Researcher: Which surface of the target does this binder cover?

Modeller: A patch of helices and loops on glutaredoxin 2 from the Terrabacteria group, mixing hydrophobic side chains with acidic and basic ones. The binder, a 68-residue minibinder, lays two helices across it. All structures and outcomes here are computed, with none confirmed by experiment.

Researcher: The target sequence is: MRLILYSKPGCHLCEGLQEKLEKIQNLSFELEIRDITTRDDWFSAYEYEVPVLYLSNHRGAEDTEEKPLPRPSPRASVQQLEQMLRKYLAN

The starting binder is: GLLEAIRRIIELLIKLIRRIIDMYNYIYEEDDSPEERERRRRLVREELRRLIRRMIEKIIRIIREALQ

Predicted starting complex, target first:
Amino acid sequence: MRLILYSKPGCHLCEGLQEKLEKIQNLSFELEIRDITTRDDWFSAYEYEVPVLYLSNHRGAEDTEEKPLPRPSPRASVQQLEQMLRKYLAN
Amino acid sequence: GLLEAIRRIIELLIKLIRRIIDMYNYIYEEDDSPEERERRRRLVREELRRLIRRMIEKIIRIIREALQ
């Protein structure tokens, strides 16, 4: 299982979410950080949306199916974020 | 066309409003000291200023392209 975070340098909302995701201990997932400034198509899509989360069920494949996840509140705790992710993993 | 440019600008403004709401919620994360809230306020203010500048520049480009 892979969790994709679209992010940008200087995005404090992004940094806060990443820190919380890195603290999750009771789920096993790979966290992939995508810096939108490194690709024009990511920048165009996400420059005003970051942070954006996707869930991927494939490792490293170009045809990886990506599902958007709800935008978590910046006030969400690590535990609340973990509970949200569990719901999407169970599907 | 001009209608398409107006639609794009409205979409950008909606995104800005949503982001401002998220930044407000970031400042008031639970269990924060007054000092930590002030730090977050300063960071968010700097980030918001940069975002608004970039959005204004984009709006100007959208208008210029529509008037060609």
């Amino acid at each position: 299982m892979r969790l994709i975070l679209y992010s940008k340098p200087g995005c404090h909302l992004c940094e806060g979410l990443q820190e919380k995701l890195e603290k999750i201990q009771n789920l096993s997932f790979e966290l992939e950080i995508r810096d939108i400034t490194t690709r024009d198509d990511w920048f165009s899509a996400y420059e005003y949306e970051v942070p954006v989360l996707y869930l991927s069920n494939h490792r490293g494949a170009e045809d990886t199916e990506e599902k958007p996840l709800p935008r978590p509140s910046p006030r969400a705790s690590v535990q609340q974020l973990e509970q949200m992710l569990r719901k999407y993993l169970a599907n | 066309g001009l209608l398409e440019a107006i639609r794009r600008i409205i979409e950008l403004l909606i995104k800005l409003i949503r982001r401002i709401i998220d930044m407000y919620n970031y400042i008031y994360e639970e269990d924060d000291s007054p000092e930590e809230r002030e730090r977050r306020r300063r960071l968010v203010r700097e980030e918001l200023r940069r975002l608004i500048r970039r959005m204004i520049e984009k709006i100007i480009r959208i208008i210029r392209e529509a008037l060609q």

Call the best design so far the parent. Might the Tyr28→Phe/Arg54→Lys mutant be expected to bind more poorly?

Modeller: Yes, poorer binding is expected. In the parent, Tyr28 on helix 1 hydrogen-bonds through its backbone to target Arg75, and Arg54 on helix 2 grazes target Tyr48. The mutant cannot be placed reliably, and these contacts don't explain why such conservative changes hurt.

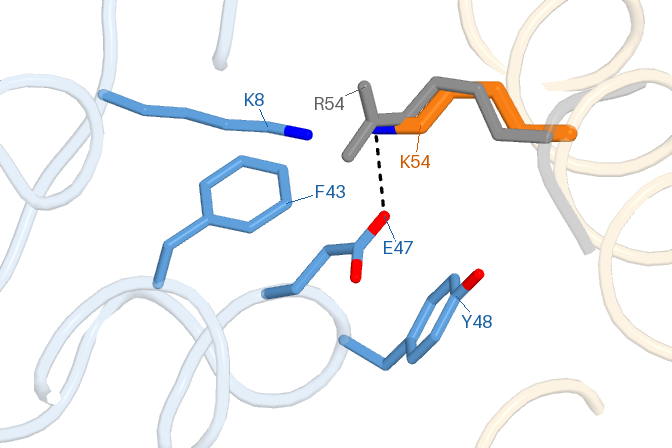
Arg54→Lys near target Glu47 and Tyr48, with the old side chain gray, the new one orange and target residues blue. Throughout, dashed lines are the polar contacts of just the one model drawn; only those that persist from model to model count as bonds in the text.

Researcher: True or false: relative to the parent, Asp22→Glu would favor binding.

Modeller: True, as predicted, and it becomes the parent. Either acid at this helix 1 position rests against target Leu13 and forms a salt bridge with target Arg71. Glutamate's extra methylene may ease that pairing. Elsewhere, binder Arg18 gains a hydrogen bond to the backbone of target Tyr48, while binder Lys58 stops packing against that tyrosine.

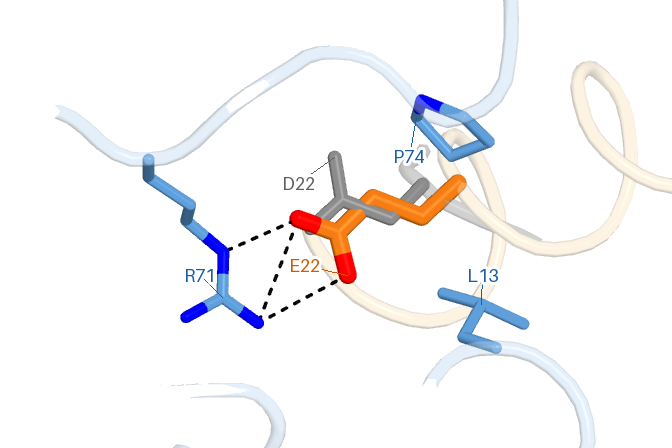
Asp22→Glu beside target Leu13, Arg71 and Pro74.

Researcher: Does the Asn25→Glu mutant bind less well than the parent?

Modeller: No, it is predicted to bind about as well, so the parent stays. Both side chains lie against target Pro74 and Arg75 from helix 1, and the added charge forms no salt bridge.

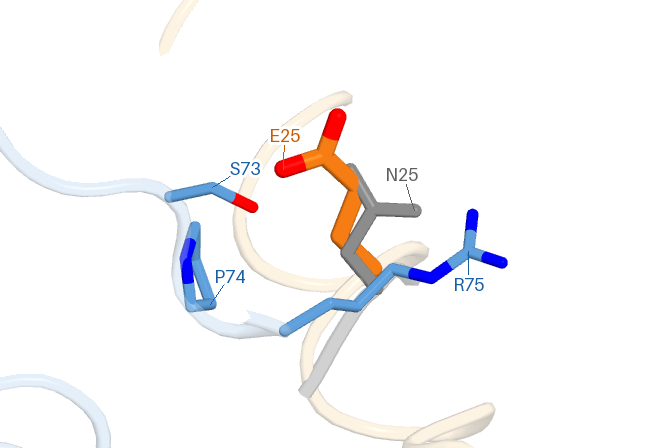
Asn25→Glu beside target Ser73, Pro74 and Arg75.

Researcher: What's the verdict on Tyr26→Ala/Glu47→Pro?

Modeller: Unfavorable, with far weaker predicted binding and no dependable pose. The parent's Tyr26, on helix 1, covers target His12 and Leu13. Its Glu47, on helix 2, touches target Cys11 and His12 and hydrogen-bonds to the latter's backbone. Alanine removes the ring, while proline removes the carboxylate and may distort the helix; either could be responsible.

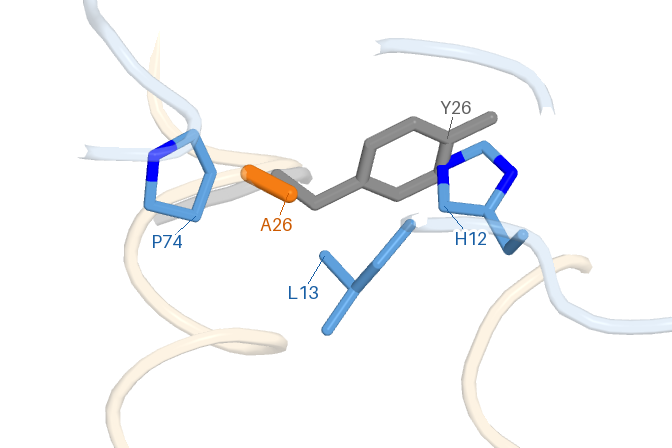
Tyr26→Ala beside target His12, Leu13 and Pro74.

Researcher: Compared with the parent, does the Met23→Phe version have improved binding?

Modeller: Yes, predicted binding improves, and the change is kept. Methionine on helix 1 only brushes target Leu13, whereas phenylalanine packs against it, probably because the broad ring fills the gap better. Binder Glu47 also trades packing against target His12 for further hydrogen bonding to it.

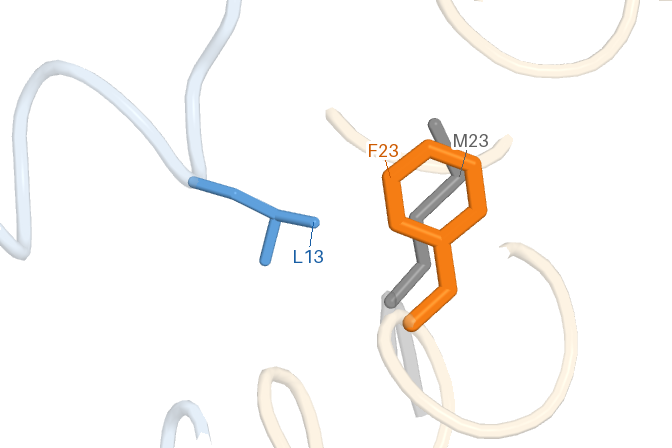
Met23→Phe beside target Leu13.

Researcher: Is Leu12→Val/Arg19→Met/Glu47→Ser predicted to bind more strongly?

Modeller: No, it appears to bind far more weakly, and its placement is uncertain. On the parent's helix 1, Leu12 meets target Tyr48, while Arg19 touches target Leu13 and hydrogen-bonds to the backbone of target Val50. Methionine's side chain cannot donate that bond, and serine may be too short to reach target His12, but this mutant doesn't separate the effects.

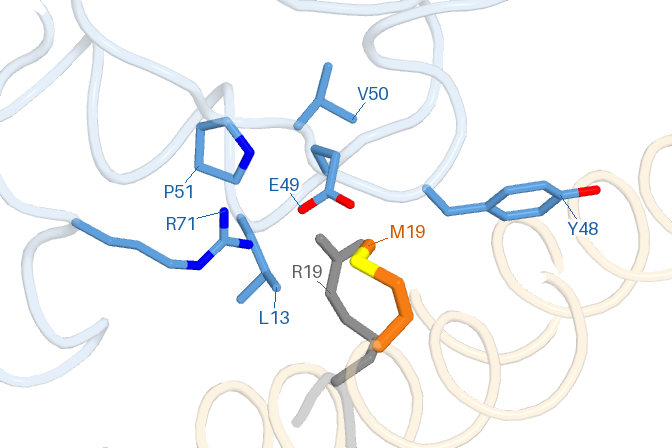
Arg19→Met near target Leu13, Val50 and Arg71.

Researcher: Might Leu12→Arg/Glu47→Val/Lys58→Tyr be expected to bind more poorly?

Modeller: Yes, much poorer binding is expected, with no trustworthy pose. Arginine puts a charge where leucine met target Tyr48, and valine cannot reproduce glutamate's hydrogen bonding to target His12. Lys58, on helix 2, only skims target Glu47 and Tyr48 in the parent. Any of the changes may contribute.

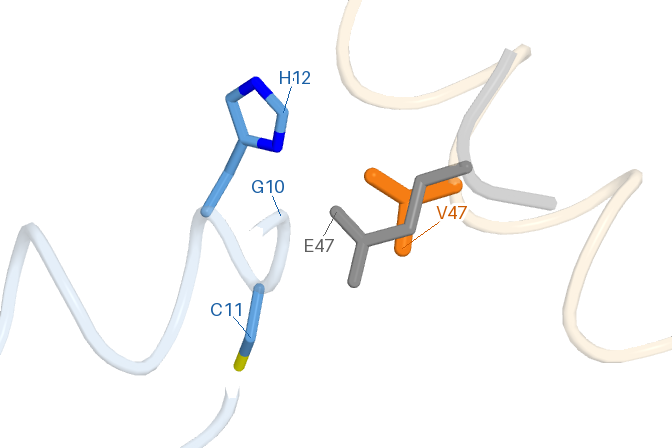
Glu47→Val, laid onto the parent's pose, beside target Gly10, Cys11 and His12.

Researcher: True or false: Arg18→Gln/Asn25→Trp/Tyr28→Trp would favor binding.

Modeller: False; it is predicted to disfavor binding greatly. On helix 1, Gln18 loses arginine's salt bridge to target Glu49 and its contacts with target Tyr48 and Arg71. Trp25 keeps target Arg75 but loses Pro74, and Trp28 gives up the backbone hydrogen bond to Arg75. A new salt bridge from binder Glu30 to that arginine apparently cannot compensate.

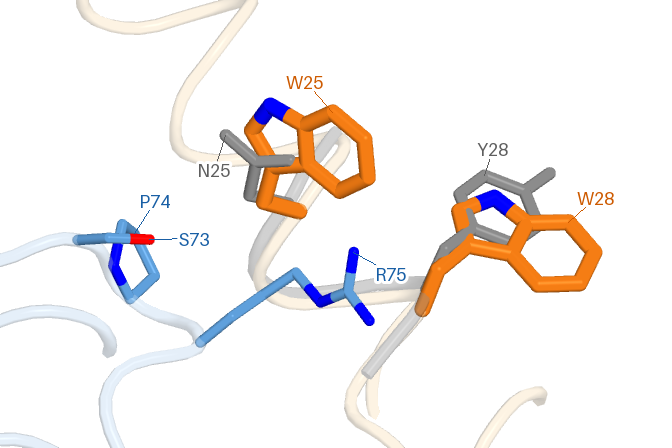
Asn25→Trp/Tyr28→Trp beside target Ser73, Pro74 and Arg75.

Researcher: Does Asn25→Glu, made on the present parent, bind less well?

Modeller: No, modelled binding is about the same, and the change is not kept. Glutamate retains the packing against target Pro74 and Arg75 and adds a hydrogen bond to target Ser73, which perhaps only repays the cost of shedding water.

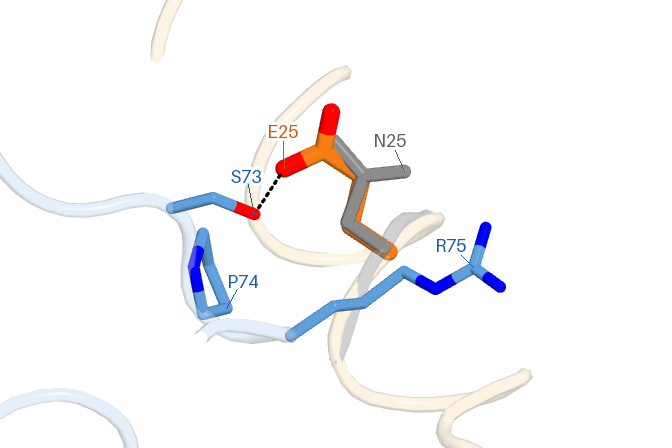
Asn25→Glu with target Ser73, Pro74 and Arg75.

Researcher: What's the verdict on Leu12→Val alone?

Modeller: Unfavorable, with weaker predicted binding. Leucine reaches target Tyr48, whereas valine makes no lasting contact. Both are hydrophobic, so length probably matters, as may valine's lower preference for helices.

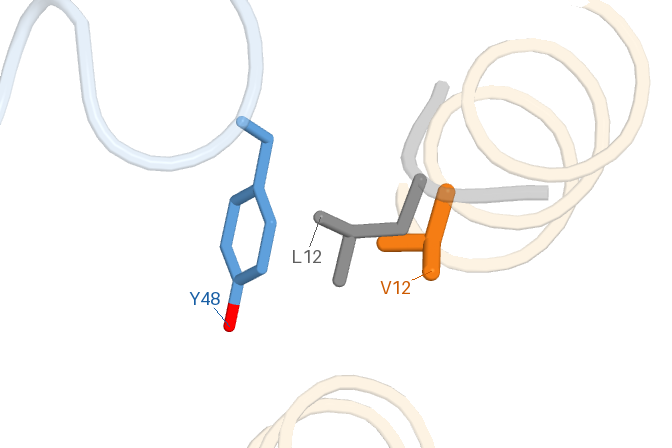
Leu12→Val beside target Tyr48.

Researcher: Against the parent, does Tyr26→Leu/Glu29→Gln improve binding?

Modeller: No, computed binding is on a par, so the parent stays. Leu26 still covers target His12 and Leu13 and adds Pro74, suggesting that a ring isn't essential here. Position 29, in the binder's loop, only grazes the target either way. Binder Asn25 gains a hydrogen bond to target Arg75, without net benefit.

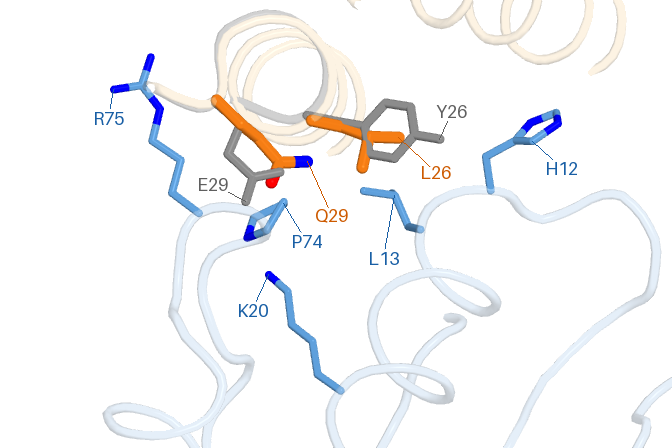
Tyr26→Leu/Glu29→Gln near target His12, Leu13, Lys20 and Pro74.

Researcher: Is Phe23→Ile predicted to bind more strongly?

Modeller: No, it appears to bind far more weakly. Phenylalanine's packing against target Leu13 disappears, and isoleucine holds no contact in its place. Together with methionine's glancing touch, this suggests that the position needs reach and bulk as well as hydrophobicity.

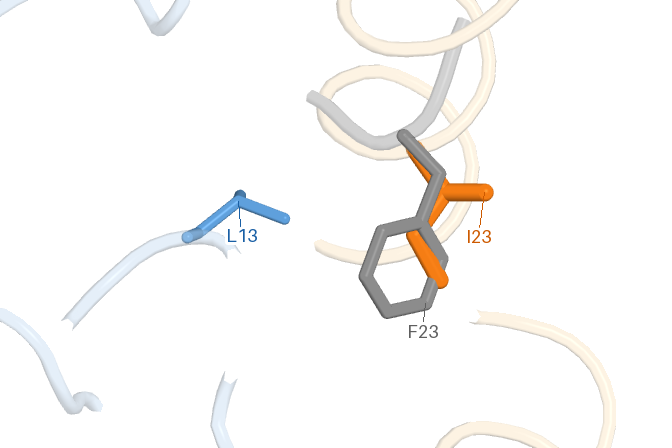
Phe23→Ile beside target Leu13.

Researcher: Might Arg19→Lys/Lys58→His be expected to bind more poorly?

Modeller: No; it is expected to bind better, and both changes carry forward. Lys19 leaves target Leu13 but keeps the hydrogen bond to the backbone of target Val50, still near the like charge of target Arg71. His58 packs against and hydrogen-bonds to target Tyr48, which lysine only skimmed. Binder Lys15 also settles against that tyrosine, while binder Arg18 loses its bond to the tyrosine's backbone. Better engagement of the ring may explain the gain, though neither change is isolated.

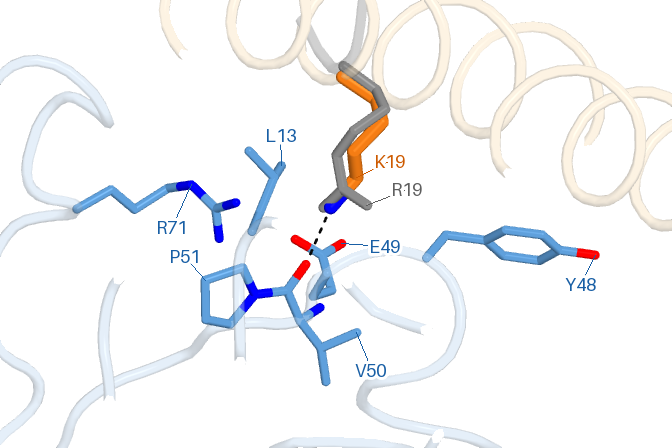
Arg19→Lys near target Leu13, Val50 and Arg71.

Researcher: True or false: Asn25→Glu/Asp32→Asn/Leu51→Ile would favor binding.

Modeller: True, according to the prediction, and this becomes the parent. Glu25 again adds a hydrogen bond to target Ser73. Loop position 32 has no stable target contact before or after, and on helix 2 both Ile51 and His58 lose the packing against target Tyr48. Since Asn25→Glu alone is neutral on earlier parents, the contacts don't explain the gain.

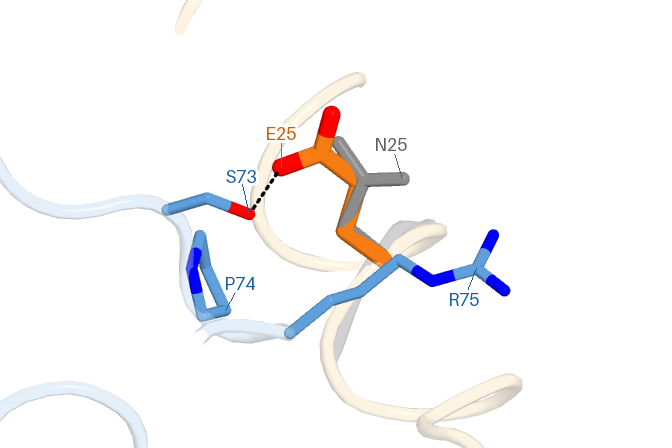
Asn25→Glu next to target Ser73, Pro74 and Arg75.

Researcher: Does Arg18→Gln/Glu22→Ile bind less well than the parent?

Modeller: Yes, far less well in the prediction. The salt bridges from Arg18 to target Glu49 and from Glu22 to target Arg71 vanish. Ile22 still lies against target Leu13, Arg71 and Pro74, and binder Tyr26 and Ile51 gain packing, so extra nonpolar contact seems a poor substitute for the charge pairs.

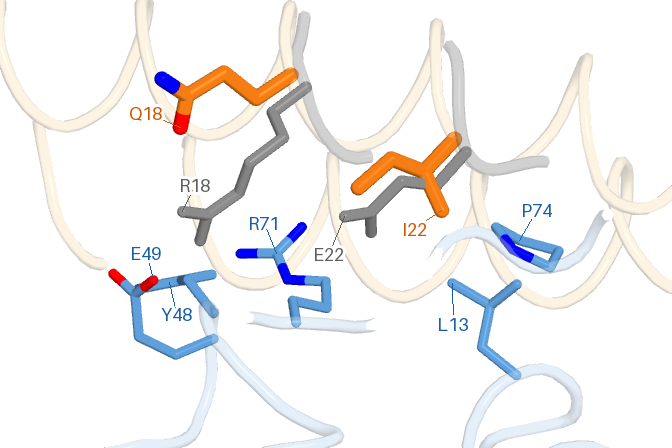
Arg18→Gln/Glu22→Ile near target Leu13, Glu49, Arg71 and Pro74.

Researcher: What's the verdict on Lys15→Tyr/Glu22→Arg/Arg54→Gln?

Modeller: Unfavorable, with much weaker predicted binding and no reliable placement. The parent's Lys15, on helix 1, pairs with target Glu49, its Glu22 with target Arg71, and its Arg54 with target Glu47. Each charge is removed or reversed, and Arg22 would probably repel target Arg71, but their shares in the loss are unknown.

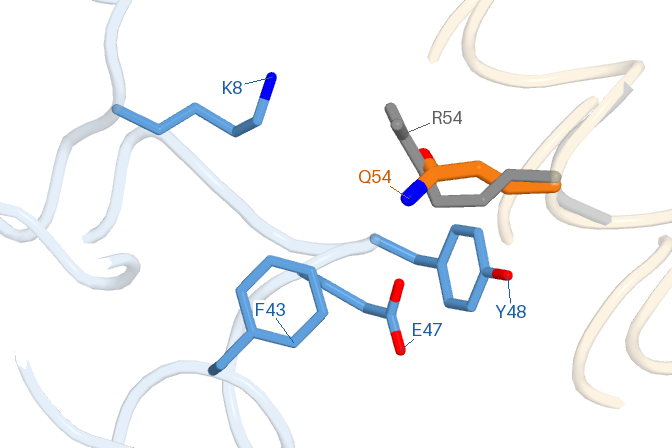
Arg54→Gln, laid onto the parent's pose, near target Glu47 and Tyr48.

Researcher: Which design comes out best overall?

Modeller: The one carrying Arg19→Lys/Asp22→Glu/Met23→Phe/Asn25→Glu/Asp32→Asn/Leu51→Ile/Lys58→His. It is predicted to bind far better than the start, with a confidently modelled interface.

Its sequence is: GLLEAIRRIIELLIKLIRKIIEFYEYIYEEDNSPEERERRRRLVREELRRIIRRMIEHIIRIIREALQ

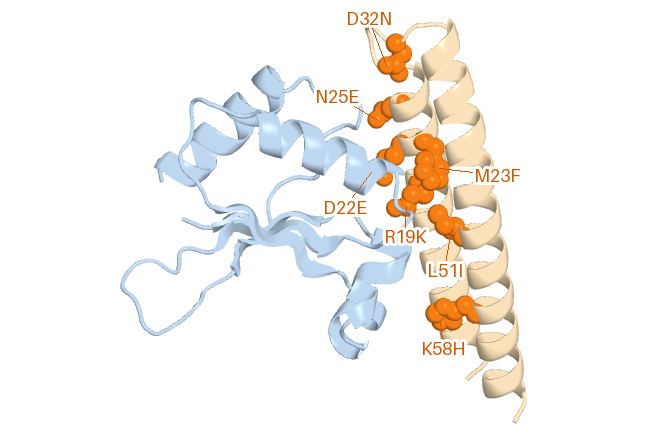
The final complex, with the target pale blue, the binder pale orange and side chains that differ from the start as orange spheres.

Researcher: What does this target want from a binder?

Modeller: The predictions favor hydrophobic cover for target Leu13 and Tyr48, surrounded by matched charges. The clearest evidence, from single changes, supports binder Phe23 against target Leu13, binder Leu12 against target Tyr48, and binder Glu22 opposite target Arg71.

Combined changes suggest, less firmly, keeping basic side chains at binder positions 15 and 18 for target Glu49, and at 54 for target Glu47. They also point to hydrogen bonding from binder Lys19 to the backbone of target Val50, binder His58 to target Tyr48, and binder Glu47 to target His12. Binder position 25 accepts asparagine or glutamate, and 26 appears to accept tyrosine or leucine.

The predictions disfavor short, beta-branched side chains at binder positions 12 and 23, along with combinations that strip the salt bridges or replace binder Glu47.